# Refining a minibinder against a Roseovarius bejariae acyltransferase

A tryptophan, set in a helix among lysines and arginines, was the most distinctive residue of this site on an acyltransferase from Roseovarius bejariae. The binder was a 66-residue miniprotein.

Target sequence: MRGLLGAYLVWRSCAKRRWNKMRYLWIAKAFERAGKRGSFGRNIRFHGDLRIELGEQVAIRDGCQFGGNGTLRVGDRTAINAECILTALDSIEIGSDVMLAPRVYILDVDHRFTDRSIPISKQGYDVAPVTIGDGAWIGTGAVITKGVTIGEGAIVGANSVVTRDIPPFTIAAGLPARPIKKRPK

Starting binder sequence: DDDDDDEDFEEYVADNARALREAVESGSRLMLRLYKAGMEVFKEVGFSEEEVDELRDAVKDEVFNN

Predicted starting complex, target first:
């Protein structure tokens, strides 16, 4: 049998039971580095020429998108839940044991807008790296903007927009996010 | 997982076609590596060179004839 039907029938007979493991191995071959025991969900999309490094046991759930021409680094045991969007023109560095809840949006770029004589779309970009410290928990729907550092063990509340650094072990929330309190010792 | 067999194959074909299309249109090295890795994984699971060629042709048809 030739063509797409033939390829499907062979796929079904040979590979289908192990496809979830093969999905990780296949996609990870394209990365600069990928650790063992990671997993990818379905419908993961990549855009641009992103350089990607994953640690051990990284889980990336369904529908996530990764784009830009910069670098993405993700530490060990970090989970990126469903439908997160990460855009790195310079870098996004996510530590170990981080939890991104669903629909988190991280970008390290903004359009320039300071010259009123030209359209914003023609003013270019400001780019600054984003860093998320080990053990941080970023709530559902939160937005992390360029140049932000989220400290170790910090918690960002759901649907917050983070435009300034969050200190370690600090709970922050809101639009824009503000520190609310420190985590108990 | 077992109820995803047809969707897994369709996802694979679509992902490889999109990777090839983007590699051709933009020169993305990541997309080219994704396309190449997709073809290589079938050799690892026991596809013959002829079967991989058929799959490659199907992906190219999806990209260049749609």
């Amino acid at each position: 049998m030739r063509g797409l039907l033939g390829a499907y029938l062979v796929w079904r007979s040979c590979a289908k039971r192990r496809w979830n493991k093969m999905r990780y191995l296949w996609i990870a071959k394209a990365f600069e580095r990928a650790g063992k025991r990671g997993s990818f969900g379905r419908n993961i999309r990549f855009h641009g020429d992103l350089r990607i490094e994953l640690g051990e046991q990284v889980a990336i759930r369904d529908g996530c998108q990764f784009g830009g021409n910069g670098t993405l680094r993700v530490g060990d045991r970090t989970a990126i839940n469903a439908e997160c969007i990460l855009t790195a023109l310079d870098s996004i560095e996510i530590g170990s044991d981080v939890m991104l809840a669903p629909r988190v949006y991280i970008l390290d770029v903004d359009h320039r807008f300071t010259d009123r004589s030209i359209p914003i779309s023609k003013q270019g970009y400001d780019v600054a790296p984003v860093t998320i410290g080990d053990g941080a928990w970023i709530g559902t729907g939160a937005v992390i903007t360029k140049g932000v550092t989220i400290g170790e063990g910090a918690i960002v509340g759901a649907n917050s927009v983070v435009t300034r650094d969050i200190p370690p072990f600090t709970i922050a929330a809101g639009l824009p996010a503000r520190p609310i309190k420190k985590r108990p010792k | 997982d077992d109820d995803d067999d047809d969707e897994d194959f369709e996802e694979y074909v679509a992902d490889n076609a999109r990777a090839l299309r983007e590699a051709v249109e933009s020169g993305s090295r990541l997309m080219l590596r994704l396309y190449k890795a997709g073809m290589e994984v079938f050799k690892e699971v026991g596809f013959s060179e002829e079967e991989v060629d058929e799959l490659r042709d199907a992906v190219k048809d999806e990209v260049f004839n749609n």

Every structure and binding outcome described here was computed, not measured. In each round, a script applied several changes to the parent, the best design so far. The starting binder could not be placed on the target with confidence.

## Round 1

The changes p.Phe9Met + p.Glu11Val + p.Leu34Tyr lowered predicted affinity. They removed a ring and a negative charge from the binder's first helix and added a ring to its second. Neither parent nor variant had a reliable pose, so contacts could not explain the decline.

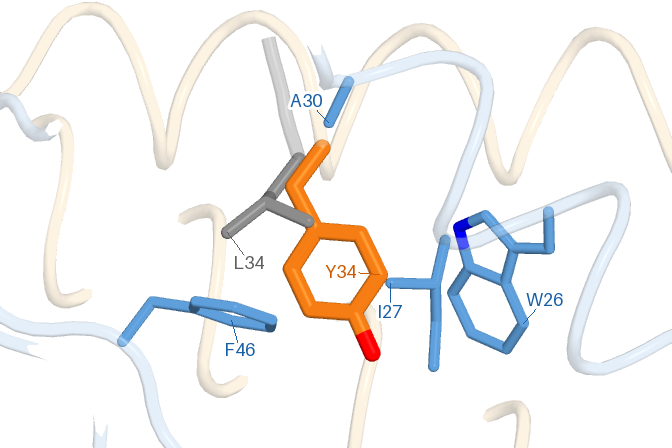
Binder change p.Leu34Tyr with target Trp26, Ile27, Ala30 and Phe46, showing the old side chain in gray, the new one in orange and target residues in blue. Throughout, dashed lines are the polar contacts of just the one model drawn; the discussion ignores those that don't recur across predictions.

## Round 2

Relative to the parent, p.Asp5Phe + p.Glu11Arg + p.Ser28Gly + p.Leu34Tyr made a poorer predicted binder. The placement stayed uncertain. Trading away acids may have been unhelpful against such a basic target, but no contacts were available to check this.

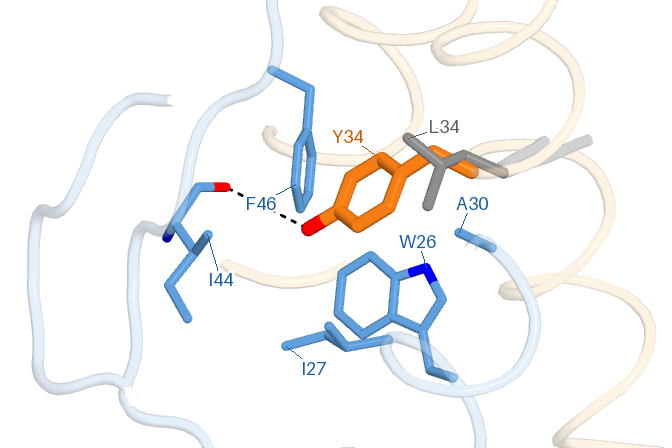
Binder change p.Leu34Tyr with target Trp26, Ile27, Ala30, Ile44 and Phe46.

## Round 3

Our calculations indicated that p.Phe9Tyr + p.Leu34Ile + p.Glu54Gly disfavored complex formation. Glycine and the β-branched isoleucine suit helices less well than the residues they replaced, but without a dependable pose the cause remained open. The starting design stayed the parent.

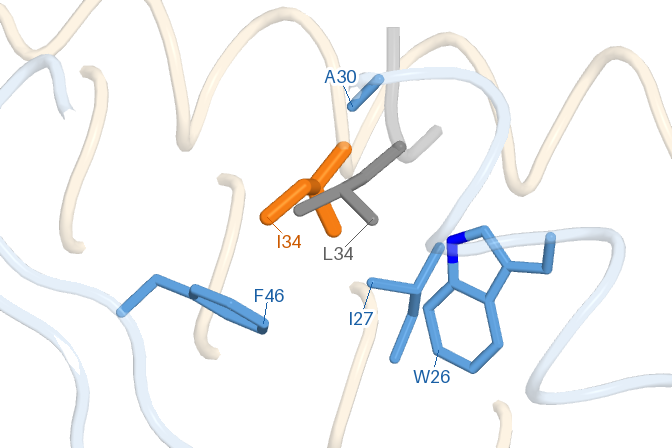
Binder change p.Leu34Ile with target Trp26, Ile27, Ala30 and Phe46.

## Round 4

Predicted binding by the p.Asp1Ser + p.Asp5Lys + p.Ala37Tyr variant surpassed that of the parent, and a defined pose emerged. In the binder's second helix, Tyr37 lay against target Lys29 and Ala30, plausibly because a ring covers more nonpolar surface than a methyl group. Binder Lys5 formed backbone-mediated hydrogen bonds with target Trp11 and Arg12, while binder Ser1 found no consistent partner. All three changes were carried forward.

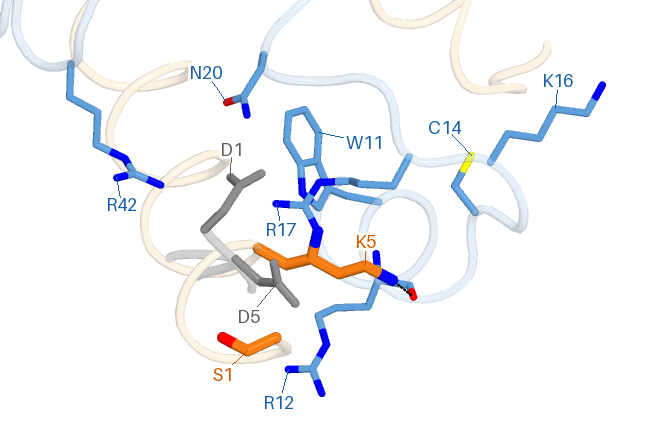
Binder changes p.Asp5Lys + p.Asp1Ser with target Trp11, Arg12, Lys16 and Arg42.

## Round 5

For predicted binding, p.Asp2Gln + p.Asp15Trp + p.Glu22Thr + p.Arg29Lys was detrimental. In the parent, binder Asp2, Asp15 and Arg29 had formed salt bridges with target Arg12, Arg45 and Asp49, respectively, and binder Glu22 had hydrogen-bonded to the backbone of target Gly48. The variant had no trustworthy pose, perhaps because neutral side chains could not replace the acids.

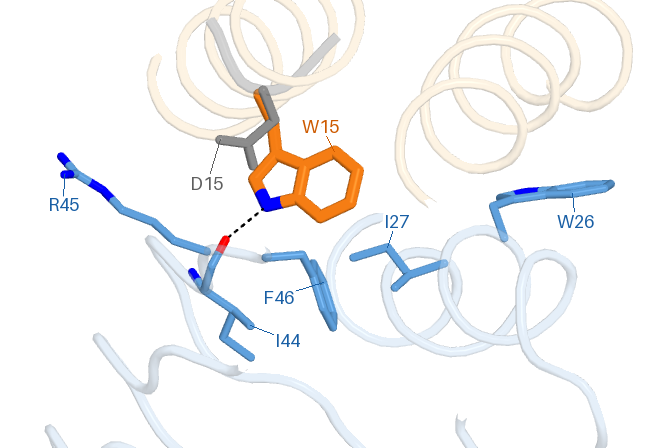
Binder change p.Asp15Trp with target Trp26, Ile27, Ile44, Arg45 and Phe46.

## Round 6

The set p.Asp15Phe + p.Arg18Ala + p.Ser28Asp + p.Tyr37Ala sharply lowered predicted affinity, and the pose became uncertain. It removed both binder residues touching target Arg45, Asp15 and Arg18, and the ring covering target Lys29 and Ala30. It also put an acid at binder position 28, where serine had bonded to the backbone of target Gly48 and touched Asp49. Any relief of repulsion between arginines was apparently outweighed.

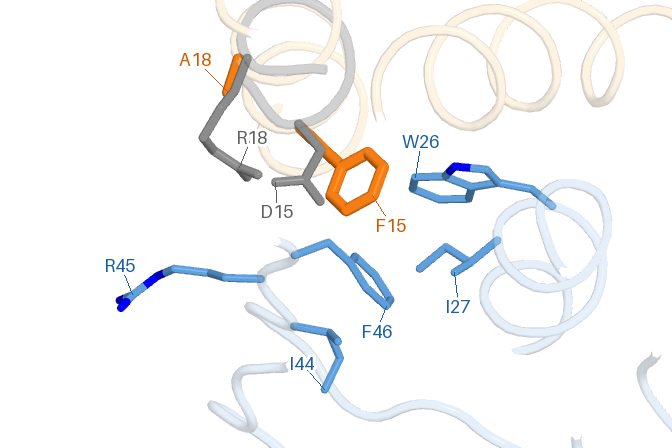
Binder changes p.Asp15Phe + p.Arg18Ala with target Trp26, Ile44, Arg45 and Phe46.

## Round 7

Relative to the parent, p.Lys5Asp + p.Asp8Tyr + p.Asp15Glu + p.Asn16Leu made a much better predicted binder, with a shifted pose. The restored binder Asp5 exchanged lysine's contacts for a salt bridge with target Arg18 and a hydrogen bond to target Trp19. Binder Tyr8 gave up aspartate's bridges to target Arg23 and Arg42 and nestled against target Lys16, Trp19 and Arg42. Binder Glu15 left target Arg45 for Trp26, which binder Leu16 also covered, where asparagine had only grazed it.

Elsewhere, binder Glu7 and Glu11 paired with target Arg42, and binder Phe9 reached target Trp19, as contacts with target Ala7 and Tyr8 fell away. The first helix seemed to gain by covering the tryptophans while its acids met nearby arginines, though no change was tested alone. This became the parent.

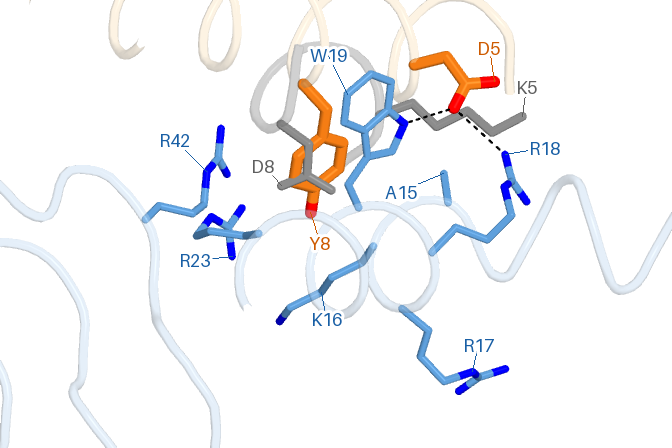
Binder changes p.Asp8Tyr + p.Lys5Asp with target Lys16, Arg18, Trp19, Arg23 and Arg42.

## Round 8

Our calculations indicated that p.Met31Asn + p.Met39Phe + p.Phe42Tyr favored complex formation. Binder Met31 had rested on target Phe46 and His47, whereas Asn31 hydrogen-bonded to the Phe46 backbone, a natural role for an amide beside a strand. Binder position 42 stayed on target Met22, and position 39 still had no regular partner.

Binder Glu15 gained a bridge to target Arg23, and binder Leu34 and Arg29 settled against target Trp26 and Asp49, respectively. Binder Glu22 and Phe47 lost their contacts. All three changes were kept, their separate contributions unresolved.

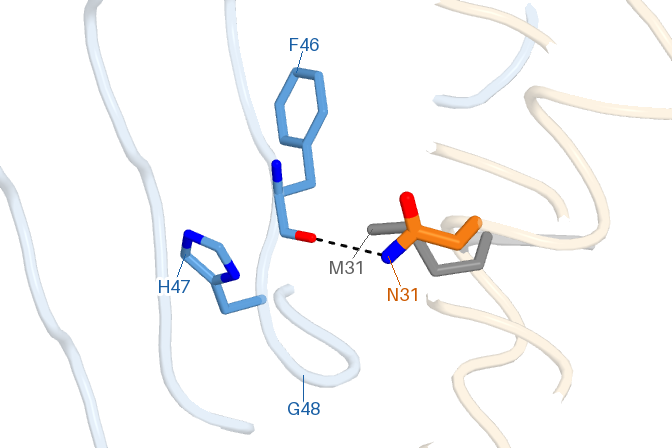
Binder change p.Met31Asn with target Phe46, His47 and Gly48.

## Round 9

Predicted binding by the p.Ser28Asn + p.Arg33Lys + p.Glu40Gln variant resembled that of the parent. Binder positions 28 and 33 traded hydrogen bonds to the backbones of target Gly48 and Ala30 for simple packing. Binder Gln40 still touched target Lys29 but lost the salt bridge. These polar links therefore seemed replaceable. The parent was retained.

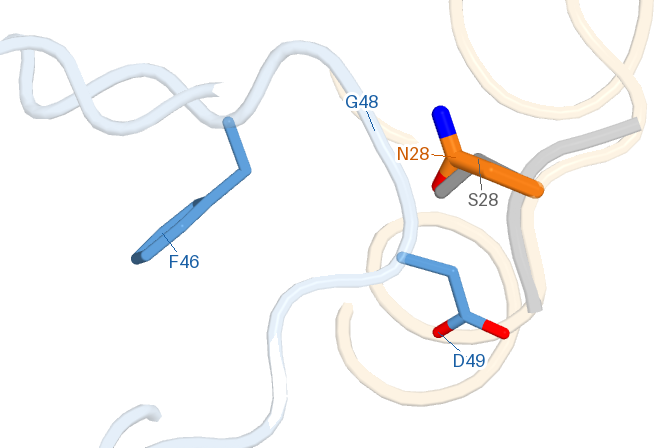
Binder change p.Ser28Asn with target Phe46, Gly48 and Asp49.

## Round 10

For predicted binding, p.Glu15His + p.Gly38Asn + p.Val41Ile was strongly detrimental, leaving no reliable pose. Binder Glu15 had bridged to target Arg23, lain against Trp26 and bonded to the Asn43 backbone, a combination histidine could hardly reproduce. Binder Gly38 had brushed target Trp26 and binder Val41 had rested on target Leu25 and Trp26, so larger residues may also have crowded that ring.

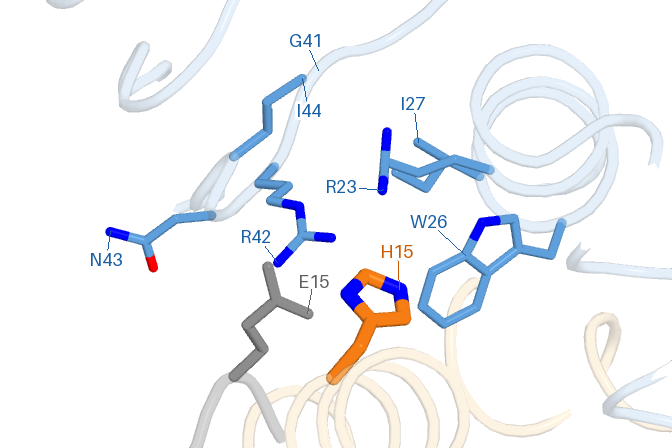
Binder change p.Glu15His with target Arg23, Trp26, Arg42 and Asn43.

## Round 11

The changes p.Tyr8Glu + p.Tyr37Ala + p.Val41Ala lowered predicted affinity, although the pose held. Binder Glu8 still touched target Trp19 and formed salt bridges with target Lys16 and Arg42. Binder Ala37 kept target Lys29 but lost Ala30, and binder Ala41 remained on target Leu25 and Trp26. Binder Leu34 lost its packing on target Trp26, and binder Glu40 its bridge to target Lys29. The new charge pairs apparently did not repay the reduced nonpolar coverage.

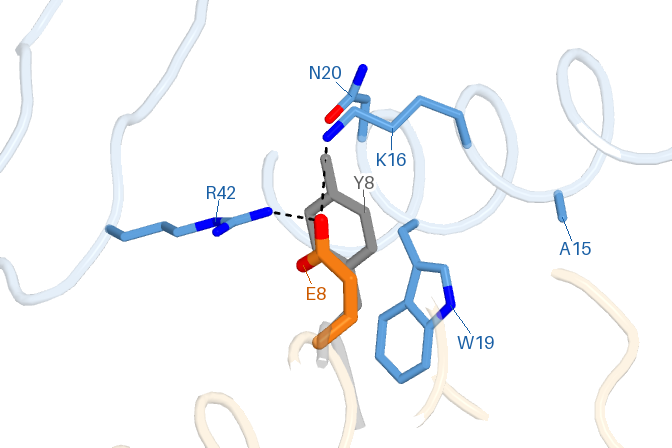
Binder change p.Tyr8Glu with target Lys16, Trp19 and Arg42.

## Round 12

Relative to the parent, p.Asp4Arg + p.Ser28Asp + p.Glu44Arg made a much poorer predicted binder. Binder Arg44 reached target Met22 but replaced a salt bridge to target Lys29 with a like-charge encounter, a plausible cost. Binder Asp28 kept the bond to the target Gly48 backbone, while binder Arg4 lost aspartate's faint contact with target Ala15. The first helix also loosened, with binder Asp5 and Phe9 leaving target Trp19 and binder Tyr12 leaving target Met22.

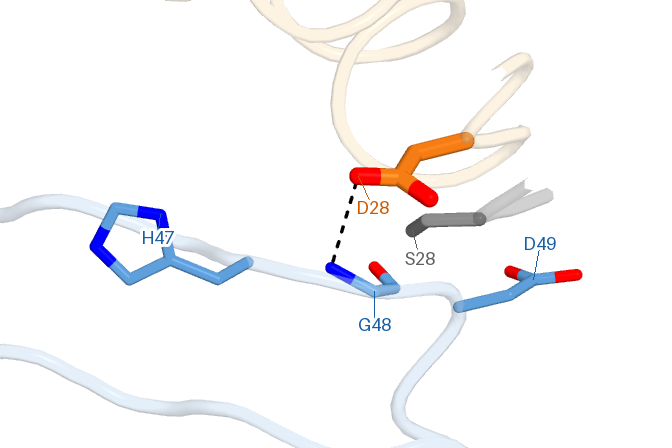
Binder change p.Ser28Asp with target His47, Gly48 and Asp49.

## Round 13

Our calculations indicated that p.Asp4Glu + p.Tyr12Leu + p.Arg18Asp + p.Tyr42Phe strongly disfavored complex formation. Binder Tyr12 had spanned target Trp19, Met22 and Trp26, but leucine reached only Trp26. Binder Phe42 stayed on target Met22, and binder Glu4 had no lasting partner. The pose shifted toward target Tyr8 and Arg12, and binder Asp5 and Phe9 left target Trp19. Binder Asp18 turned repulsion with target Arg45 into a salt bridge, which seemingly could not offset the lost packing.

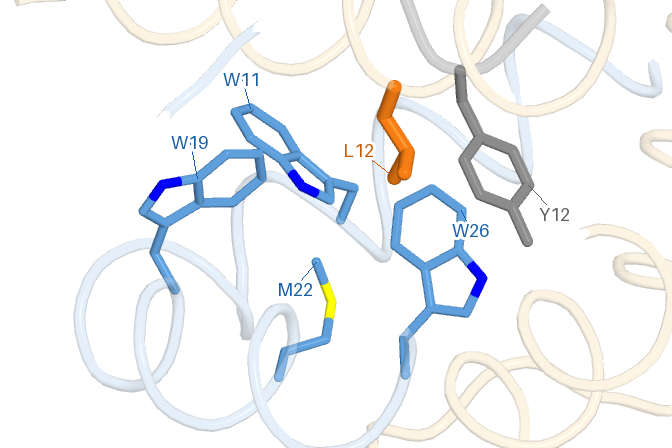
Binder change p.Tyr12Leu with target Trp11, Trp19, Met22 and Trp26.

## Round 14

Predicted binding by the p.Tyr8Glu + p.Tyr12Leu + p.Glu15Ala + p.Leu34Ala variant trailed far behind that of the parent, with no credible pose. Binder Leu34 had contacted target Trp26, Ile27, Ala30 and Phe46, a patch alanine would probably underfill. Both tyrosines on target Trp19 and the acid facing target Arg23 went too, so no single loss could be blamed.

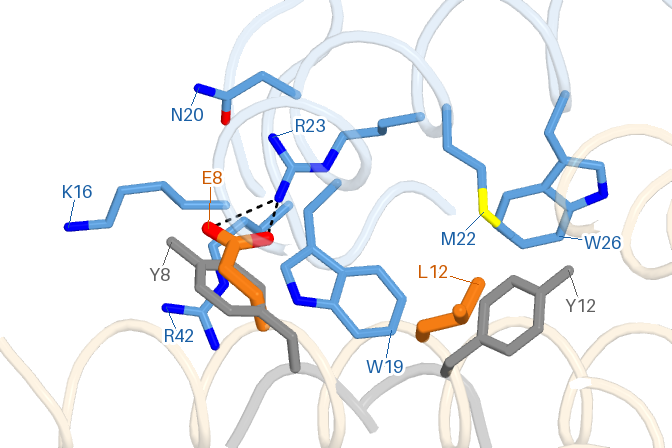
Binder changes p.Tyr8Glu + p.Tyr12Leu with target Lys16, Trp19, Met22, Trp26 and Arg42.

## Round 15

For predicted binding, p.Tyr8Asp + p.Glu15Phe + p.Asn31Asp + p.Tyr37Ala was strongly detrimental, and the placement became uncertain. Rings were removed from beside target Trp19 and Lys29. Binder Phe15 could not pair with target Arg23, and binder Asp31 lacked the amide that may have donated a hydrogen bond to the target Phe46 backbone.

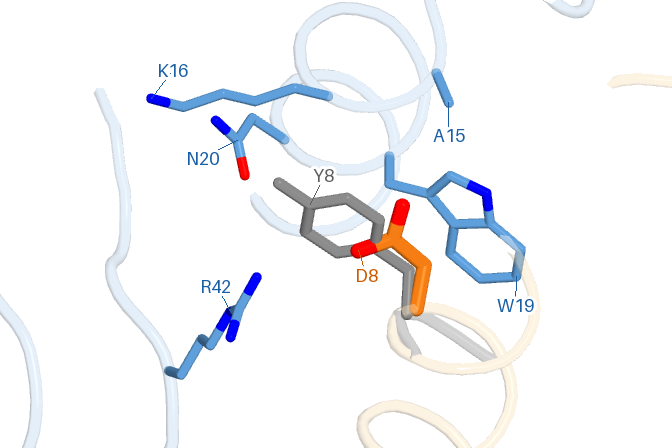
Binder change p.Tyr8Asp, with the variant laid onto the parent's pose, beside target Lys16, Trp19 and Arg42.

## Round 16

The set p.Glu7Asn + p.Glu11Leu + p.Glu15Lys greatly lowered predicted affinity and left no dependable pose. In the parent, binder Glu7 had bridged to target Arg42, binder Glu11 had lain against that arginine, and binder Glu15 had paired with target Arg23. Neutralizing or reversing these charges probably spoiled the first helix's match to the basic surface.

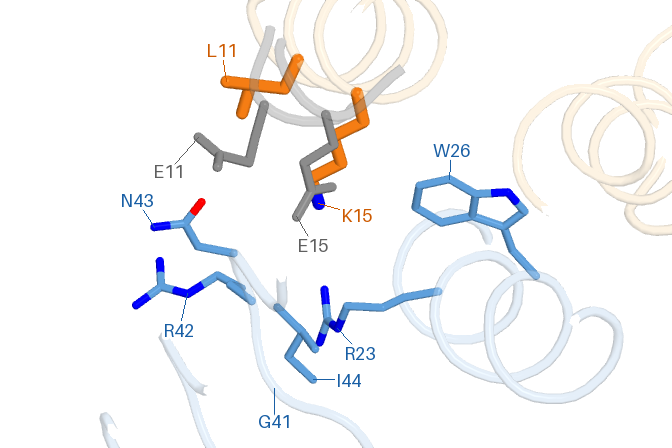
Binder changes p.Glu15Lys + p.Glu11Leu with target Arg23, Trp26, Arg42 and Asn43.

## Round 17

Relative to the parent, p.Tyr8Leu + p.Leu16Gln + p.Ser28Phe + p.Arg29Met made a far poorer predicted binder, whose pose could not be settled. Binder Leu8 lacked tyrosine's hydroxyl for target Arg42, and binder Gln16 replaced a nonpolar partner of target Trp26. Binder Phe28 put bulk where serine had bonded to target Gly48, and binder Met29 could not bridge to target Asp49. Any of these may have contributed.

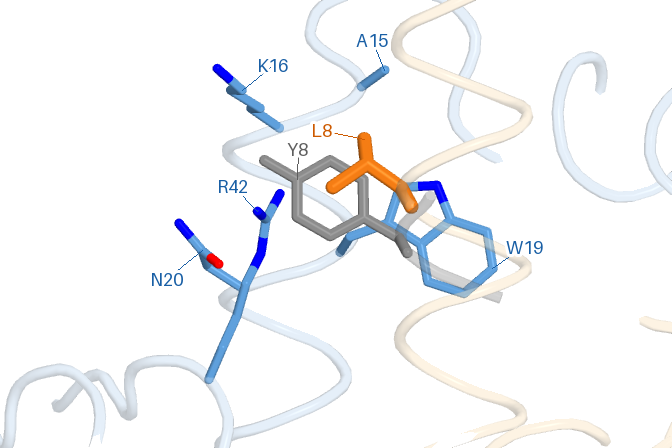
Binder change p.Tyr8Leu with target Lys16, Trp19 and Arg42.

## The final design and what the predictions favored

The best design came from round 8. It had a confidently modelled interface and far better predicted binding than the start.

Final binder sequence: SDDDDDEYFEEYVAELARALREAVESGSRLNLRLYKYGFEVYKEVGFSEEEVDELRDAVKDEVFNN

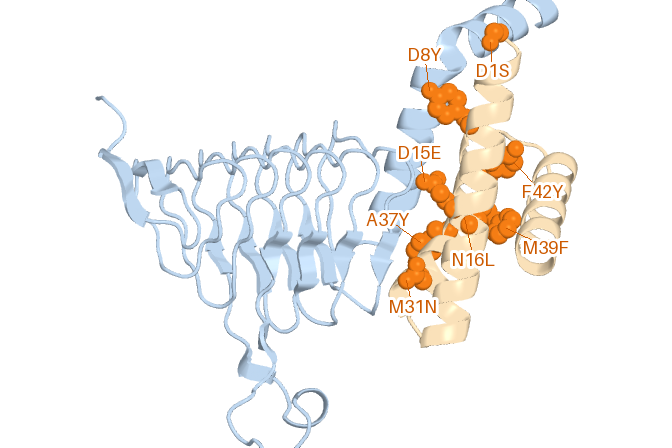
The final complex, with the target in pale blue, the binder in pale orange and side chains differing from the start as orange spheres.

The predictions favored covering target Trp19 and Trp26 and their nonpolar neighbors. On the binder, this meant aromatic rings at 8, 9 and 12, leucines at 16 and 34, and valine at 41. Binder Tyr37 covered target Lys29 and Ala30, while binder Tyr42 and Val45 covered target Met22.

Around this core, the predictions favored acids at binder positions 7 and 11 for target Arg42, at 15 for target Arg23, and at 44 for target Lys29. Every variant without an acid at 15 lost its pose. Along the target's strand and loop, binder Asn31 met the Phe46 backbone, a small polar residue at 28 met Gly48, and binder Arg29 paired with Asp49. Conservative swaps at 28, 33 and 40 were tolerated together.

Since changes always came in groups, these preferences remained inferences. The predictions argued against shrinking the core side chains, trading their packing for extra salt bridges, or pointing new positive charges at target Arg23 and Lys29.